# Fitting a nanobody to a bacterial PD(D/E)XK endonuclease domain

A tryptophan in a loop near the C-terminus marks this site, beside a hydrophobic patch built from helix and strand. The target is a bacterial PD(D/E)XK endonuclease domain-containing protein, and the binder is a 124-residue nanobody.

Target sequence: MVNTKMKLNNRQIGAVGVARVAGALFRNGYSVLVPMEDFGHGYDIVAEKDGVFFRIQVKTTAKAEDRKLHYRFMTCGGRDKKSAYTKARIDYIICWAMDEDLFWLLKPSDCRGPTKKLYPKTGSSWRIVNDL

Starting nanobody: QVQLVESGGGLVQAGGSLRLSCAASGFTPGVYTMAWFRRAPGKEREFVAAIESLLGLTYYTDSVKGRFTISRDHAKNTVSLQMNSLRPEDTAVYYCARDDSPSGSLKPEDFAYWGQGTRVTVSA

Backbone model:
Amino acid sequence: MVNTKMKLNNRQIGAVGVARVAGALFRNGYSVLVPMEDFGHGYDIVAEKDGVFFRIQVKTTAKAEDRKLHYRFMTCGGRDKKSAYTKARIDYIICWAMDEDLFWLLKPSDCRGPTKKLYPKTGSSWRIVNDL
Amino acid sequence: QVQLVESGGGLVQAGGSLRLSCAASGFTPGVYTMAWFRRAPGKEREFVAAIESLLGLTYYTDSVKGRFTISRDHAKNTVSLQMNSLRPEDTAVYYCARDDSPSGSLKPEDFAYWGQGTRVTVSA
């Protein structure tokens, strides 16, 4: 068995999450656009289909919190002006749990505080229309 | 005029299979969730399975996980529910529902659009 002890830092984990979401968007017929620069605009990618654009923030965590009862994500939710500015610039938040490959689709309005607890009870799986 | 039309219901023996389909028409492009709910006699509607249009994420109630598969045919604008290993307790009217403004909730009140239902009866 191959030893897989390579450890990713938080920035690398985030990049894996964005790549995982982009792959899913491609399989669902979306074009994916990335900002060439990060001026703190809030979203990581833009999905496009039939001329309609969706600004997407991707939040990734590597593992569940204690005893695997839930996952906690740092959302764009907060009460300061920066958080309000960020929320206004995002259409969807996609939360991805790397350890179990679980996803949640959220709107900024679903995020009332700086973090959000999400539960893996029934799990979600990737299914592509052309899953051949 | 928006419309959801279910088909594929029927009578089947326990252990058998059925495939339900839901044809959607008249909806504008966008992000949505399509779901199957069911209502057994004397009970409230309960969530069965859902699929959302952005990532193709699927979600199942525990009692059907591993037996039911929800899928989407993007070209035909249909959503299907493949039901395998059917049990008498799966007997219900199955409803297709759609939420054009998904927020991660799968409660019946979050779905603005509903089909008229298709009956599934599973005999012992």

Numbering is sequential along each chain, without an antibody scheme. At the start, the binder's CDR2 makes most of the contacts: L54 and L55 lie on the patch, and L57 reaches the target's tryptophan, W126. All structures and outcomes here are computed, not measured. Each candidate is made from, and compared with, the best design so far, called the parent.

1. V31F/L55V changes a CDR1 valine resting on target F54 and Y92, and a CDR2 leucine that touches target A24, L25 and I94 and makes a backbone hydrogen bond with N28. Predicted binding is weakened relative to the parent. No reliable pose emerges, so there are no new contacts to read, and neither mutation can be singled out.

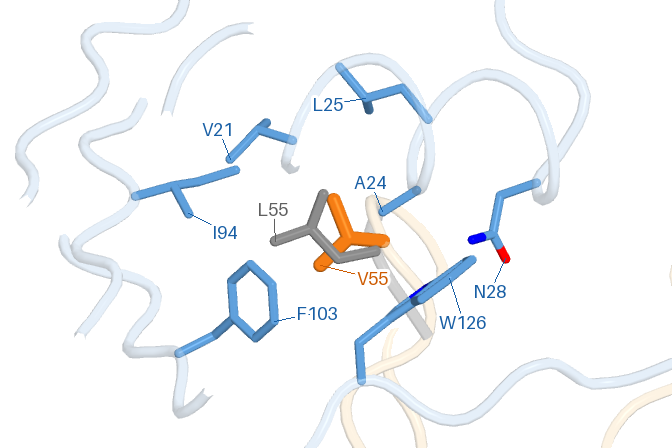
L55V, with the old side chain gray, the new one orange and target residues, including A24, L25 and I94, blue. Dashes in these pictures mark polar contacts in a single prediction; a bond that most other predictions lack is treated as absent in the text.

2. T58V/Y59H alters the end of CDR2, where T58 makes a backbone hydrogen bond with target S124 and Y59 lies against target G123 and S124. In modelled binding, this candidate is improved, and it becomes the parent. V58 pairs backbone to backbone with target R127 and touches V129, while H59 hydrogen-bonds to the target backbone at G123 and S125 and meets W126. Together they probably fit the target's loop more closely.

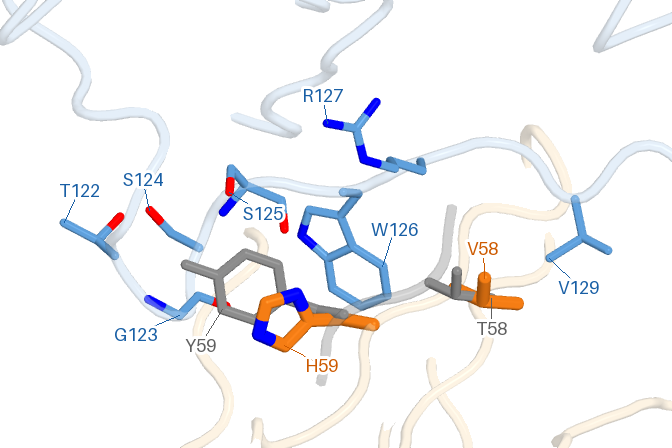
T58V and Y59H beside target T122 through R127, and V129.

3. G30R/P102D replaces a CDR1 glycine that grazes target F54 and a CDR3 proline that sits on target L105. The pair is predicted to hinder binding severely. R30 forms a salt bridge with target D50 and D102 shifts to target Y92, but binder S101 and S103 lose contacts with target K107. The new bridge apparently cannot make up for the disturbance.

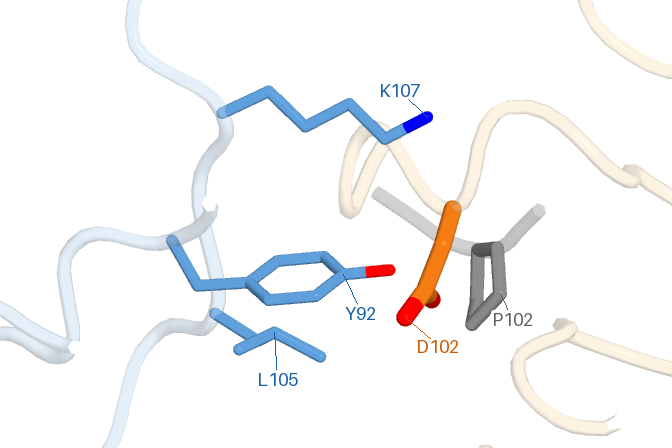
P102D with target Y92, L105 and K107.

4. T33V swaps a hydroxyl for a methyl on a CDR1 residue that only brushes target W126. The candidate is computed to bind about as well as the parent and is not kept. Valine does pack against the indole, but binder L55 leaves target F103 and several backbone hydrogen bonds change, so gains and losses may cancel.

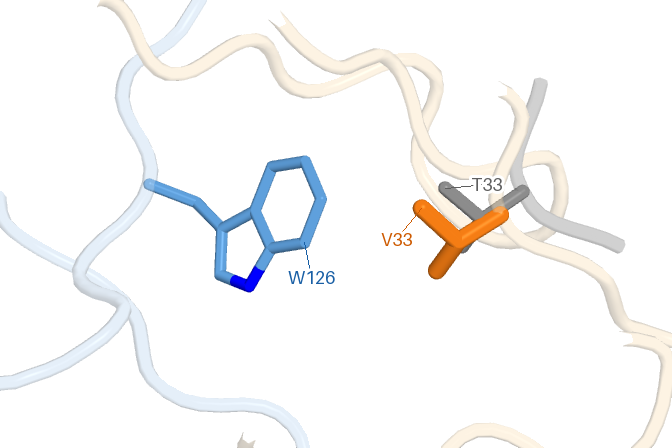
T33V beside target W126.

5. L54F enlarges the CDR2 leucine seated among target L25, Y30 and I56. Binding is expected to fall sharply. The ring keeps those partners and adds target A47, F54, Y92 and L105, yet binder V31, S53 and L55 lose contacts with target Y92, Y30 and F103, respectively. The bulkier side chain probably makes room for itself by unseating its neighbours.

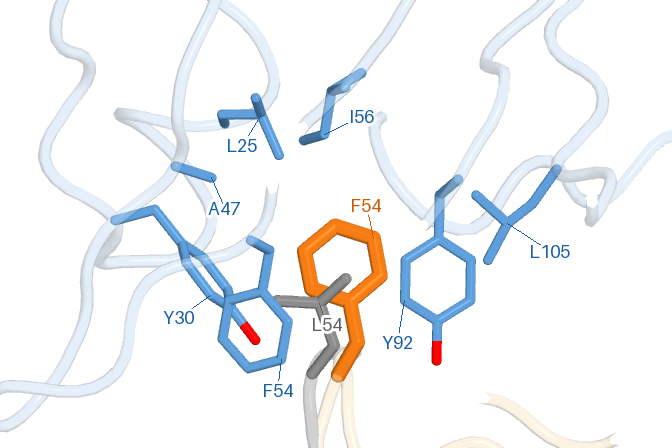
L54F, with the old binder laid onto the new pose, among target residues including L25, Y30, I56 and Y92.

6. P102D alone replaces the CDR3 proline lying on target L105. Predicted binding is weaker than the parent's. The aspartate hydrogen-bonds to target Y92 and touches K107, but binder S101 and S103 again lose contacts with that lysine. Proline's rigidity may hold CDR3 in a useful shape. The drop is smaller than in candidate 3, suggesting that G30R added harm there.

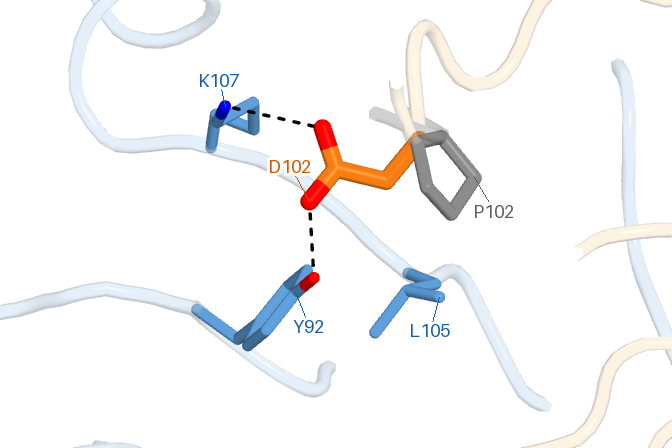
P102D near target Y92, L105 and K107.

7. S53V/L106Y changes a CDR2 serine with a backbone hydrogen bond to target Y30 and a CDR3 leucine against target W126. Modelled binding is badly impaired. Y106 stays on the tryptophan and hydrogen-bonds to the backbone of target G123, but V53 only skims the surface. Binder L54 also loses target I56, and framework R72 loses target N28. A β-branched valine may distort the CDR2 turn, though the tyrosine could share the blame.

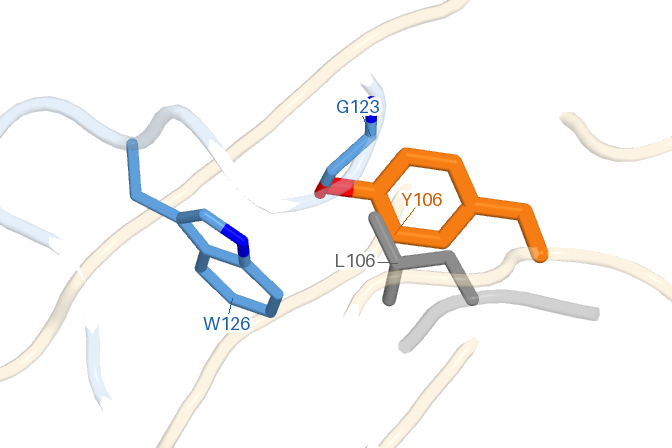
Binder L106Y with target G123 and W126.

8. L55F replaces the CDR2 leucine that now touches target A24, L25, I94 and F103 and retains its backbone bond with N28. The mutation is predicted to hinder binding greatly. The complex cannot be modelled with confidence, so contacts offer no explanation. With valine also faring poorly in candidate 1, albeit in a pair, this spot may need leucine's particular shape.

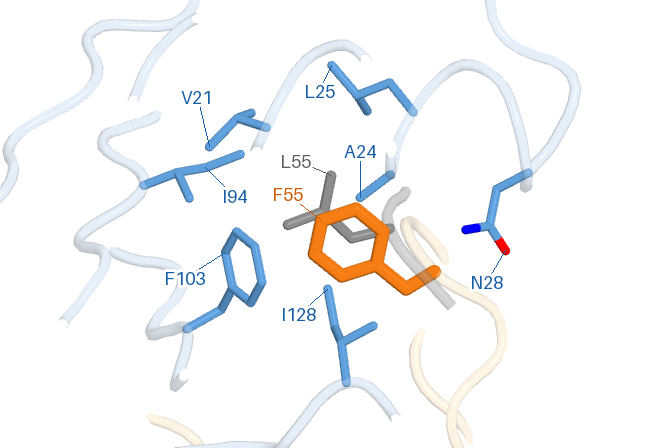
L55F with target residues including A24, L25, I94 and F103.

9. L57A/G104E trims the CDR2 leucine on target F103, W126 and I128, and adds a charge at a CDR3 glycine that hardly reaches target L105, S124 and W126. This candidate is a stronger predicted binder and becomes the parent. A57 keeps target W126 and I128, while E104 forms a salt bridge with target K116 and a backbone hydrogen bond with S124, despite lying near the like-charged D110. Binder T33 now settles on the tryptophan. The gain could come from the bridge, from relieved crowding, or both.

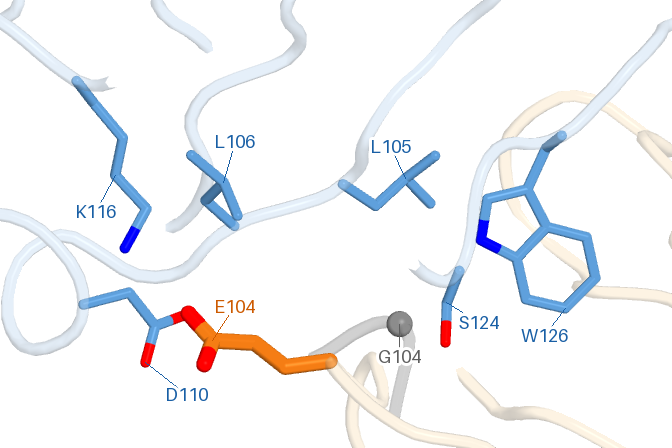
G104E with target residues including L106, D110, K116 and S124.

10. A57W/L106S changes two binder residues flanking target W126; the alanine also touches target I128, and the leucine target S124. Binding is expected to decrease steeply. W57 retains only the target's tryptophan, S106 makes no lasting contact, and binder T33 and E52 both come off W126. The packing around the indole seems to be dismantled, whether by added bulk on one side or lost bulk on the other.

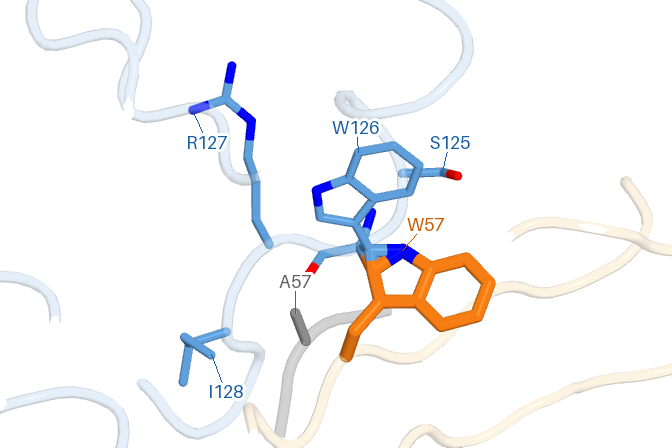
A57W beside target S125, W126, R127 and I128.

11. V58W/S105D replaces the CDR2 valine paired with the backbone of target R127 and a CDR3 serine with a backbone hydrogen bond to target S124. Computed binding is weakened. Both bonds survive, and W58 adds packing on target R127, I128 and V129, so the contacts do not explain the decline.

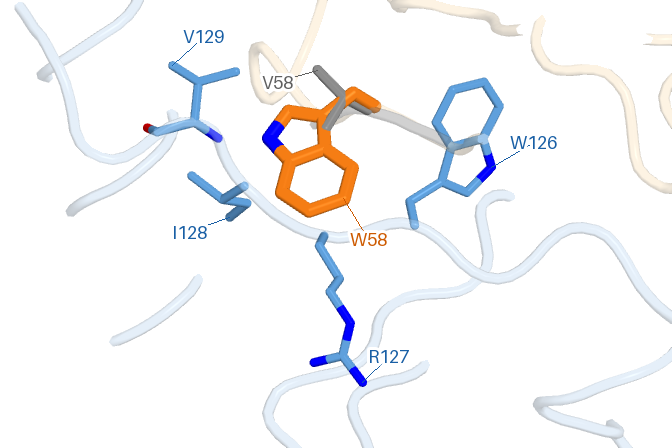
V58W alongside target W126 through V129.

12. E52Q removes the charge from a CDR2 glutamate lying against target L105 and W126. Predicted binding is essentially unchanged, and the parent stays. Glutamine keeps both partners while some contacts shift elsewhere, suggesting that packing matters more here than charge.

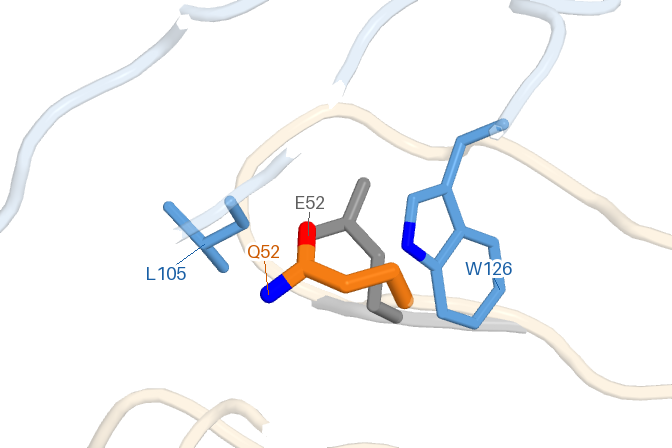
E52Q with target L105 and W126.

13. T33V is tried on the present parent, whose threonine already rests on target W126. It is predicted to help binding and is carried forward. Valine keeps that contact, binder L55 regains target L25, and backbone bonding with target N28 passes from binder L55 to S53 and L54. Since the same mutation was neutral in candidate 4, a nonpolar side chain here appears to pay off in the setting created by L57A/G104E.

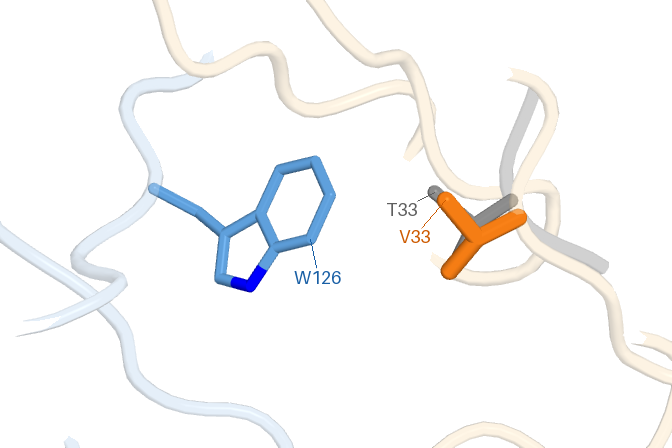
T33V next to target W126.

14. A57I/S101Y enlarges the CDR2 alanine on target W126, R127 and I128, and the CDR3 serine hydrogen-bonded to target K107. The candidate is modelled as a much weaker binder. I57 adds target F103 and Y101 hydrogen-bonds to target S109 and D110, but binder L55 loses target I128 and binder H59 loses packing on target S124 and S125. Bulk at position 57 may displace CDR2, consistent with candidates 9 and 10, although that position never changes alone.

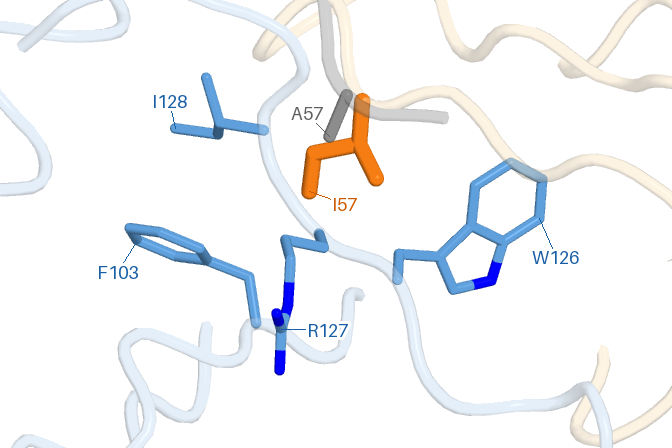
A57I among target F103, W126, R127 and I128.

15. V31L/I51K lengthens the CDR1 valine on target F54 and Y92, and replaces a CDR2 isoleucine at the fringe of target W126. Binding is expected to decrease. Both new residues keep the old contacts, while binder E104 loses a backbone hydrogen bond with target D110. That explains little; position 51 usually faces a nanobody's core, where lysine might be poorly tolerated.

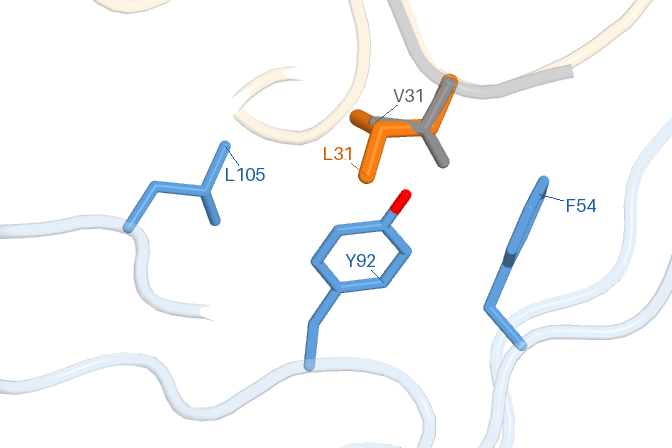
V31L with target F54, Y92 and L105.

The best design is candidate 13, which carries T33V/L57A/T58V/Y59H/G104E. Its modelled interface is confident, and its predicted binding is far better than that of the starting nanobody.

Final sequence: QVQLVESGGGLVQAGGSLRLSCAASGFTPGVYVMAWFRRAPGKEREFVAAIESLLGAVHYTDSVKGRFTISRDHAKNTVSLQMNSLRPEDTAVYYCARDDSPSESLKPEDFAYWGQGTRVTVSA

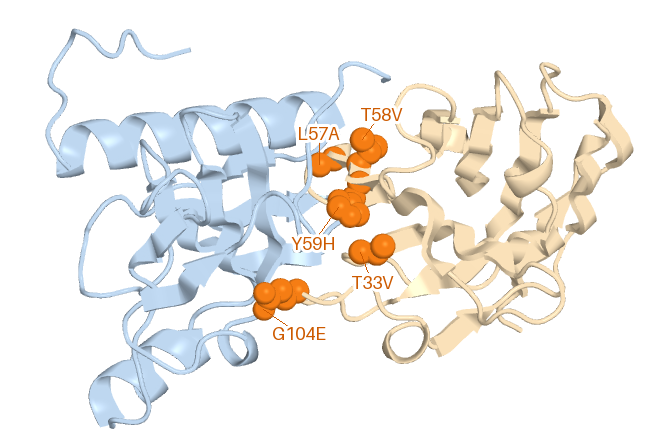
The final complex, with the target pale blue, the binder pale orange and side chains that differ from the start as orange spheres.

The predictions favor a binder whose CDR2 carries the interface, with leucines at 54 and 55 on the hydrophobic patch around target L25 and serine retained at 53. Around target W126 they favor modest nonpolar side chains, binder V33, A57 and L106, with either glutamate or glutamine at 52. Binder V58 and H59, introduced together, engage the backbone of the target's loop. In CDR3, the preferred arrangement has S101 on target K107, P102 on target L105 and E104 reaching target K116, though the contribution of E104 cannot be separated from that of A57. The predictions disfavor phenylalanine at binder 54 or 55, aspartate at 102 and, less certainly, bulk at 57. On this surface, a larger side chain that gains contacts of its own often costs its neighbours theirs.